# An antibody Fv against an archaeal sliding clamp

Target, DNA polymerase sliding clamp 1 (pcn1) from Pyrobaculum aerophilum: MAKQVLTYIDAKEFAYIIDSISVLVEEANFLIRNDGLYLRALDVSRTAMVDLAIPKESFEEFPEVEELRFGLNFKELKKLLRRVKKGDKISMEFEEGRVRIKLIGKSVRSIVVPSIEVVGEELPTPKVVYTAMVKAASDVLATAVKDADAVADEVKFEASEEALIISASSDKGEVEVKLDKNSELVYEFDVKEPASARFSLEYLVDITSKTSKISDIVTIELATAKPIYLSFDIPAGGKISYFIAPRVE

Starting Fv: VH: QVQLQQSGPGLVKPSQTLSLTCAISGDSVSSNSAAWNWIRQSPSRGLEWLGRTYYRSKWYNDYAESVKSRITINPDTSKNQFSLQLNSVTPEDTAVYYCARDEGSQASMADYFGTGAFDIWGQGTMVTVSS VL: DIQMTQSPSSLSASVGDRVTITCRTSQSISSYLNWYQQKPGKAPKLLIYAASSLQSGVPSRFSGSGSGTDFTLTISSLQPEDFATYYCQQSYTFGQGTKVEIK

The site combines target strand residues L42, A48, M49, F243 and I244 with loops, chiefly S45–T47, E121–V128, A223–P227 and the tail from A245. Numbering runs sequentially along each chain and follows no antibody scheme. All structures and binding effects here are computed, and none is measured. The starting Fv, which is the first working design, has no reliable placement on the target.

## The VH loops CDR-H2 and CDR-H3

Q: Would VH N61→D in CDR-H2, with VH A110→E in CDR-H3, make the binder better?

A: Probably not; predicted binding stays just as poor. Both mutations add negative charge, but the variant has no dependable pose in which to look for partners. Neither is kept.

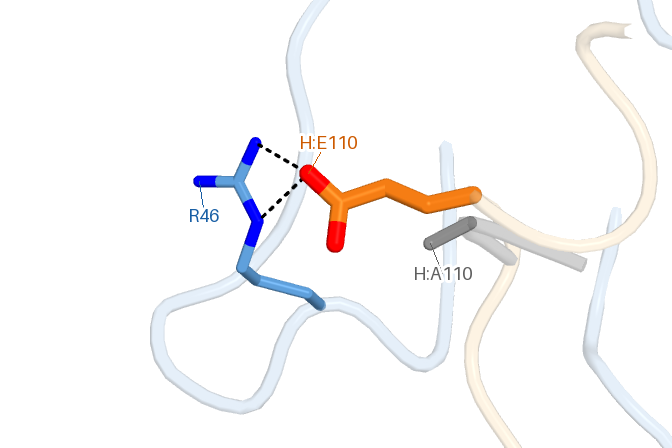
VH A110→E beside target R46, with the old side chain gray, the new one orange and the target blue. Here and below, any dashes link polar atoms that lie close in one sampled model; only those that persist from model to model count as bonds in the text.

Q: Up, down or flat: how do VH S108→D and A110→E, both in CDR-H3, affect predicted binding?

A: Flat. With two acidic side chains close together in the loop, the Fv still has no settled position, and the starting sequence remains the working design.

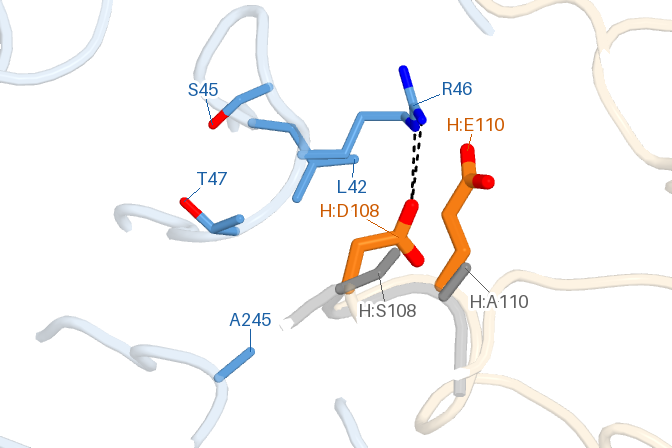
VH S108→D and A110→E with target L42, S45, R46, T47 and A245.

Q: Is VH S108→T with A110→E a gain-of-affinity pair?

A: Yes, predicted affinity improves slightly. This variant differs from the previous one only at VH 108, so neutral threonine seems to suit that spot better than charged aspartate. The pose is still too uncertain for contacts to explain the gain. Both mutations enter the working design.

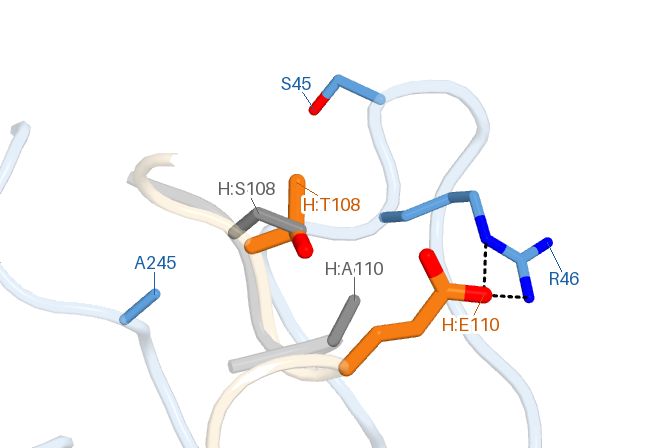
VH S108→T and A110→E with target S45, R46 and A245.

Q: Would VH T108→S, T115→V and G116→D make the binder better?

A: Probably not; predicted binding looks about the same. These CDR-H3 mutations remove a methyl group, exchange a hydroxyl for a methyl, and replace flexible glycine with an acid. No clear pose emerges, and the set is dropped.

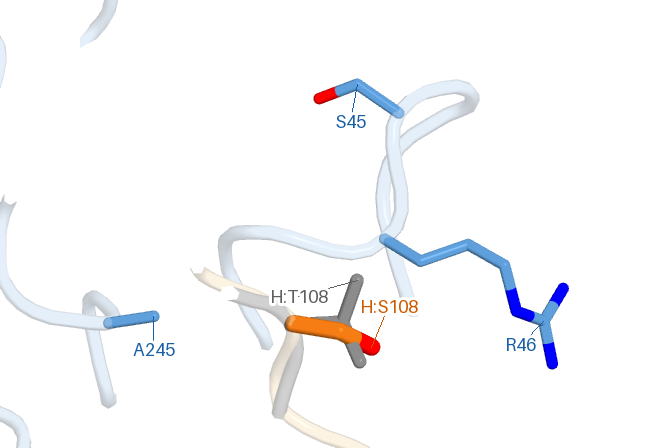
VH T108→S with target S45, R46 and A245.

Q: Does predicted binding go up, go down or stay flat with VH E103→L, S105→P and T108→S?

A: It stays roughly flat. CDR-H3 loses a charge and gains a backbone-restricting proline, yet its placement remains unresolved. The working design is unchanged.

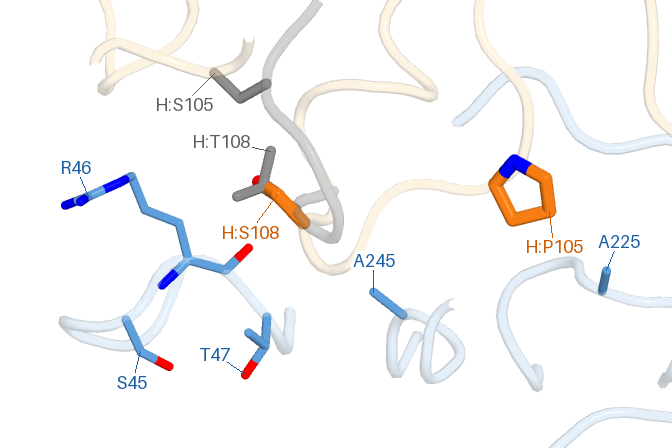
VH T108→S and S105→P with target S45, R46, T47, A225 and A245.

## The middle and far side of CDR-H3

Q: Is VH G116→Y a gain-of-affinity mutation?

A: Yes, predicted affinity improves, and the Fv now takes a credible pose. VH Y116 makes no consistent contact with the target, so contacts do not explain the gain. One possibility is that replacing glycine narrows the range of shapes the loop can adopt. The mutation is carried forward.

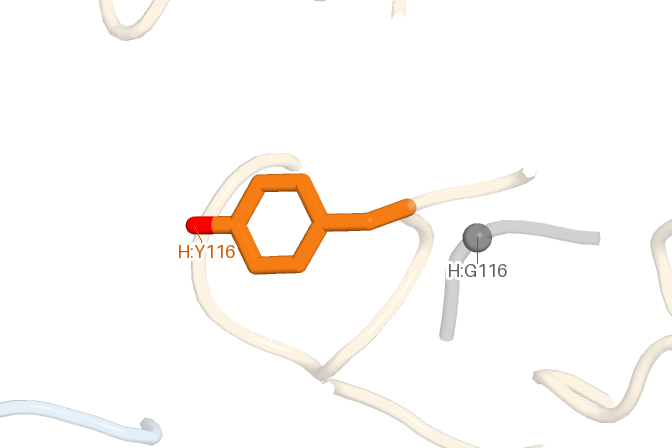
VH G116→Y, with no target residue near enough to draw.

Q: Would VH T108→S, Y112→W and Y116→G improve the binder?

A: Probably not; predicted binding is worse. In the working design, VH Y112 forms a backbone-to-backbone hydrogen bond with target K127 and rests against target V128, P227 and P246. The variant has no reliable pose. Bulkier tryptophan may fit poorly, but the return of glycine at VH 116 could also account for the loss. All three mutations are discarded.

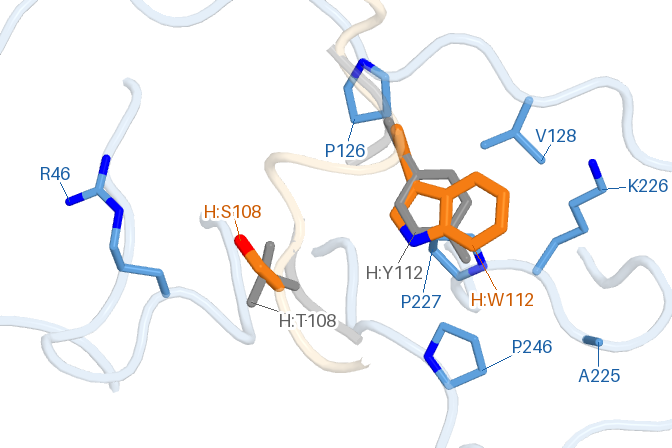
VH Y112→W and T108→S with target residues including R46, V128, P227 and P246.

Q: Up, down or flat: what do VH T108→S and Y116→H do to predicted binding?

A: About flat. VH T108 grazes target S45, R46 and A245, and serine still grazes the last two. Histidine at VH 116, like tyrosine, finds no lasting target partner, which suggests that another ring can fill the same indirect role. The working design keeps VH T108 and Y116.

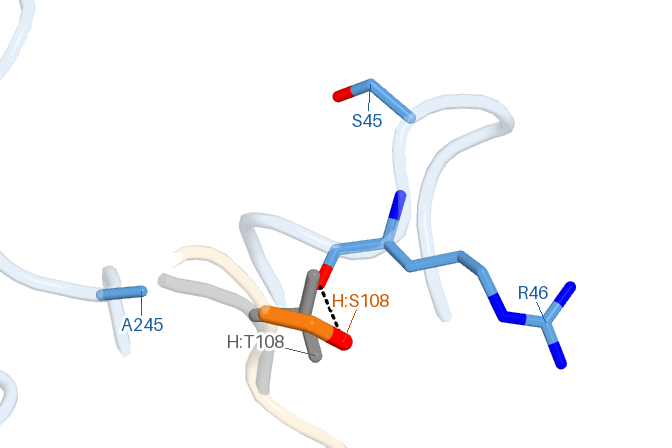
VH T108→S near target S45, R46 and A245.

Q: Is VH T108→S with T115→Y and Y116→G a gain-of-affinity combination?

A: No, it reduces predicted affinity. The tyrosine effectively moves one place earlier. Neither VH T115 nor Y116 holds the target steadily beforehand, yet the defined pose disappears. Loop shape may be responsible, with a neighbouring tyrosine unable to make up for glycine at VH 116. The variant is set aside.

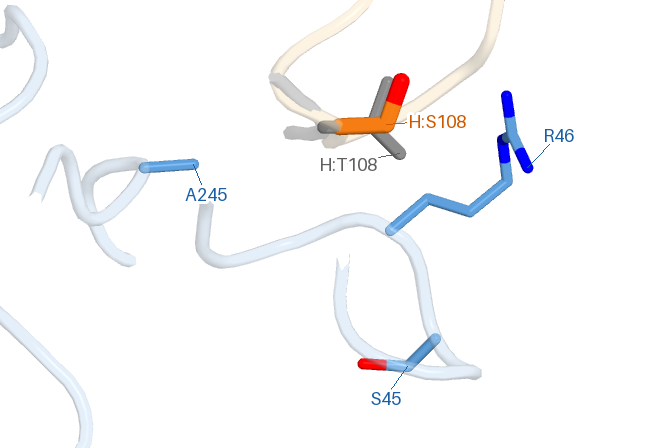
VH T108→S alongside target S45, R46 and A245.

Q: Would VH T108→S, F113→Y and Y116→G make the binder better?

A: Probably not; predicted binding is far worse. VH F113 lies against target L42, M49, L123, P124 and P126, a nonpolar patch, and the variant can no longer be placed with confidence. Burying tyrosine's hydroxyl there could be costly. That would fit a steeper fall than in the other variants carrying VH T108→S and Y116→G, although F113→Y is never tested alone. Nothing is kept.

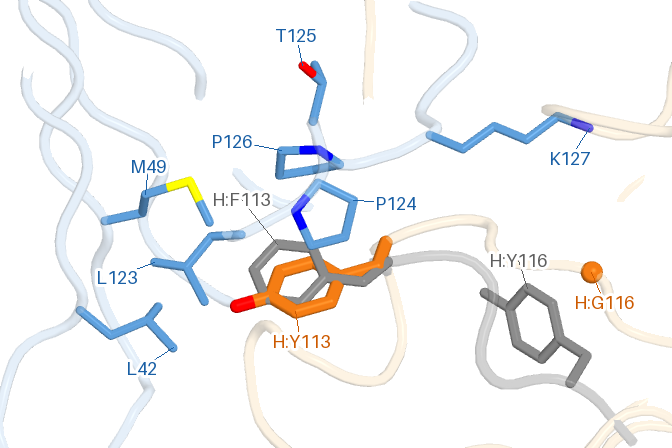
VH F113→Y and Y116→G with target L42, M49 and L123 through K127.

## The flanks of CDR-H3 and neighbouring CDR-H2

Q: Up, down or flat: how do VH Q106→P and T115→P affect predicted binding?

A: Up, by a large margin. VH Q106 only brushes target P246 and V248, whereas proline sets its nonpolar ring against V248. VH 115 has no stable target contact before or after.

CDR-H2 contacts change too. VH K58 gains a salt bridge with target E193 and leans on target T224. VH Y60 trades packing against target T224 and A225 for a hydrogen bond to the T224 backbone, and VH R52 is no longer close to the like-charged target K226. The prolines may stiffen CDR-H3 in a shape that seats both loops better, but their contributions cannot be separated. Both join the working design.

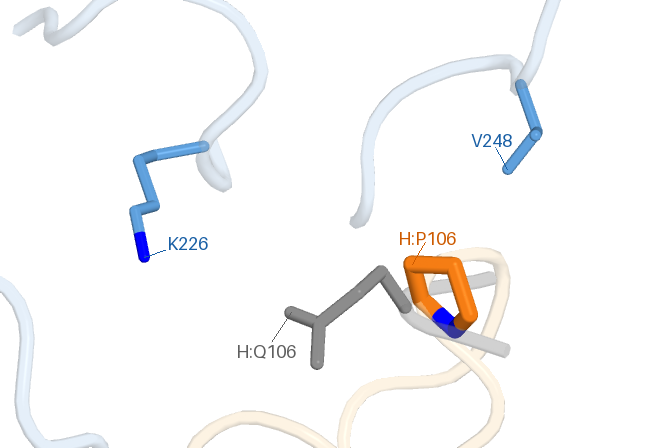
VH Q106→P with target K226 and V248.

Q: Is VH R56→L, in CDR-H2, a gain-of-affinity mutation?

A: No, predicted affinity falls sharply. The arginine only skims target T224 and A225, yet with leucine the pose becomes uncertain. Such light contacts do not explain so large a loss; arginine's charge or its support of nearby loops may matter. VH R56 stays.

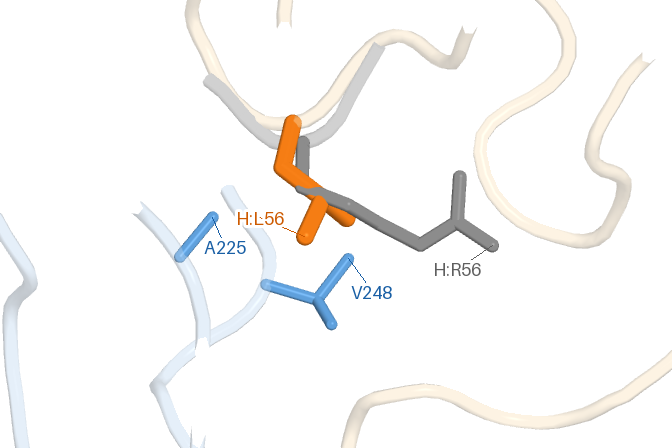
VH R56→L with target A225 and V248, the old binder overlaid on the new pose.

## CDR-H3 positions 108 and 116

Q: Would VH T108→S alone make the binder better?

A: Probably not; predicted binding is about the same. Threonine lightly touches target S45, R46, T47 and A245, while serine just reaches R46 and A245. The extra methyl group appears to contribute little in this setting. The working design retains threonine.

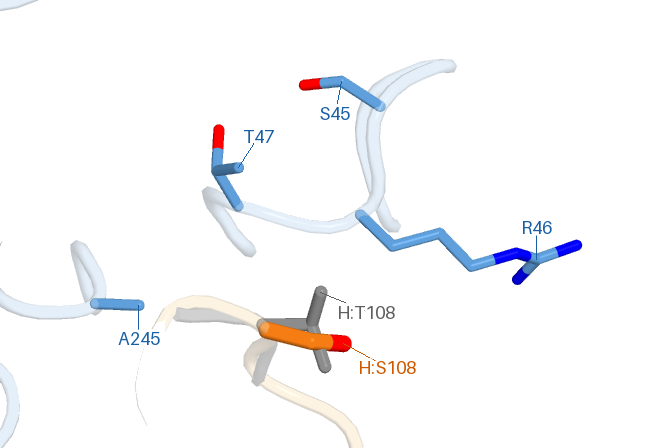
VH T108→S with target S45, R46, T47 and A245.

Q: Up, down or flat: where does VH Y116→G alone send predicted binding?

A: Essentially flat. Neither residue contacts the target steadily. Elsewhere, VL Q27 now rests on target E122 and VL S30 hydrogen-bonds to target E121, while VH E110 comes near the like charge of that same E121. These changes may offset one another, or the prolines may now supply the restraint that tyrosine seemed to provide earlier. The mutation is not adopted.

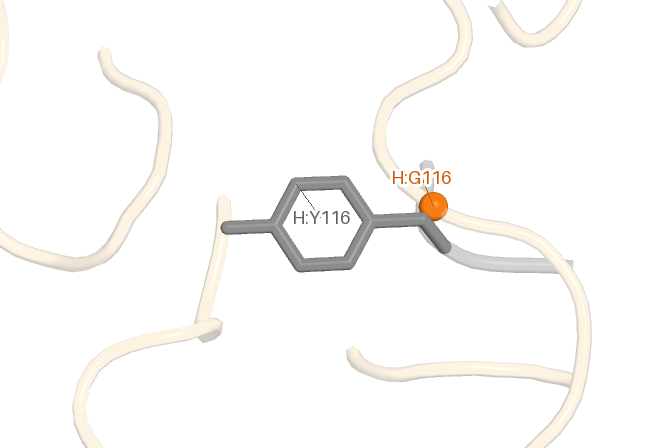
VH Y116→G, with no target residue within drawing range.

## The whole interface

The best design carries VH Q106→P, S108→T, A110→E, T115→P and G116→Y. It is predicted to bind far better than the start, with a confidently modelled interface.

Final Fv: VH: QVQLQQSGPGLVKPSQTLSLTCAISGDSVSSNSAAWNWIRQSPSRGLEWLGRTYYRSKWYNDYAESVKSRITINPDTSKNQFSLQLNSVTPEDTAVYYCARDEGSPATMEDYFGPYAFDIWGQGTMVTVSS VL: DIQMTQSPSSLSASVGDRVTITCRTSQSISSYLNWYQQKPGKAPKLLIYAASSLQSGVPSRFSGSGSGTDFTLTISSLQPEDFATYYCQQSYTFGQGTKVEIK

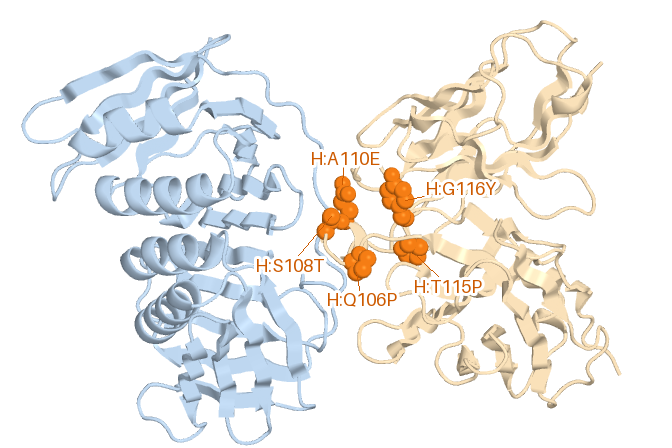
The final complex, with the target pale blue, the binder pale orange and side chains that differ from the start as orange spheres.

The predictions favor a hydrophobic core supplied by CDR-H3. VH M109 nestles among target L42, T47, A48, P126, P227 and F243–A245, and its backbone hydrogen-bonds to that of target R46. Nonpolar VH F113 covers target M49, L123, P124 and P126. Aromatic VH Y112 lies against target V128, K226, P227 and P246 while pairing with the target K127 backbone.

Around that core they favor complementary charges, with VH E110 meeting target R46 and VH K58 meeting target E193. VH Y54 and Y60 add hydrogen bonds to target K226 and the T224 backbone, respectively. VH N32 and P106 cover target V248, and VL Y92 rests on target K127.

They also favor the proline pair at VH 106 and 115, and a small hydroxyl side chain, threonine or serine, at VH 108. The changes to avoid are leucine at VH 56 and glycine at VH 116 when the prolines are absent. Tyrosine at VH 113 and tryptophan at VH 112 are also suspect, though that evidence comes only from combined mutations.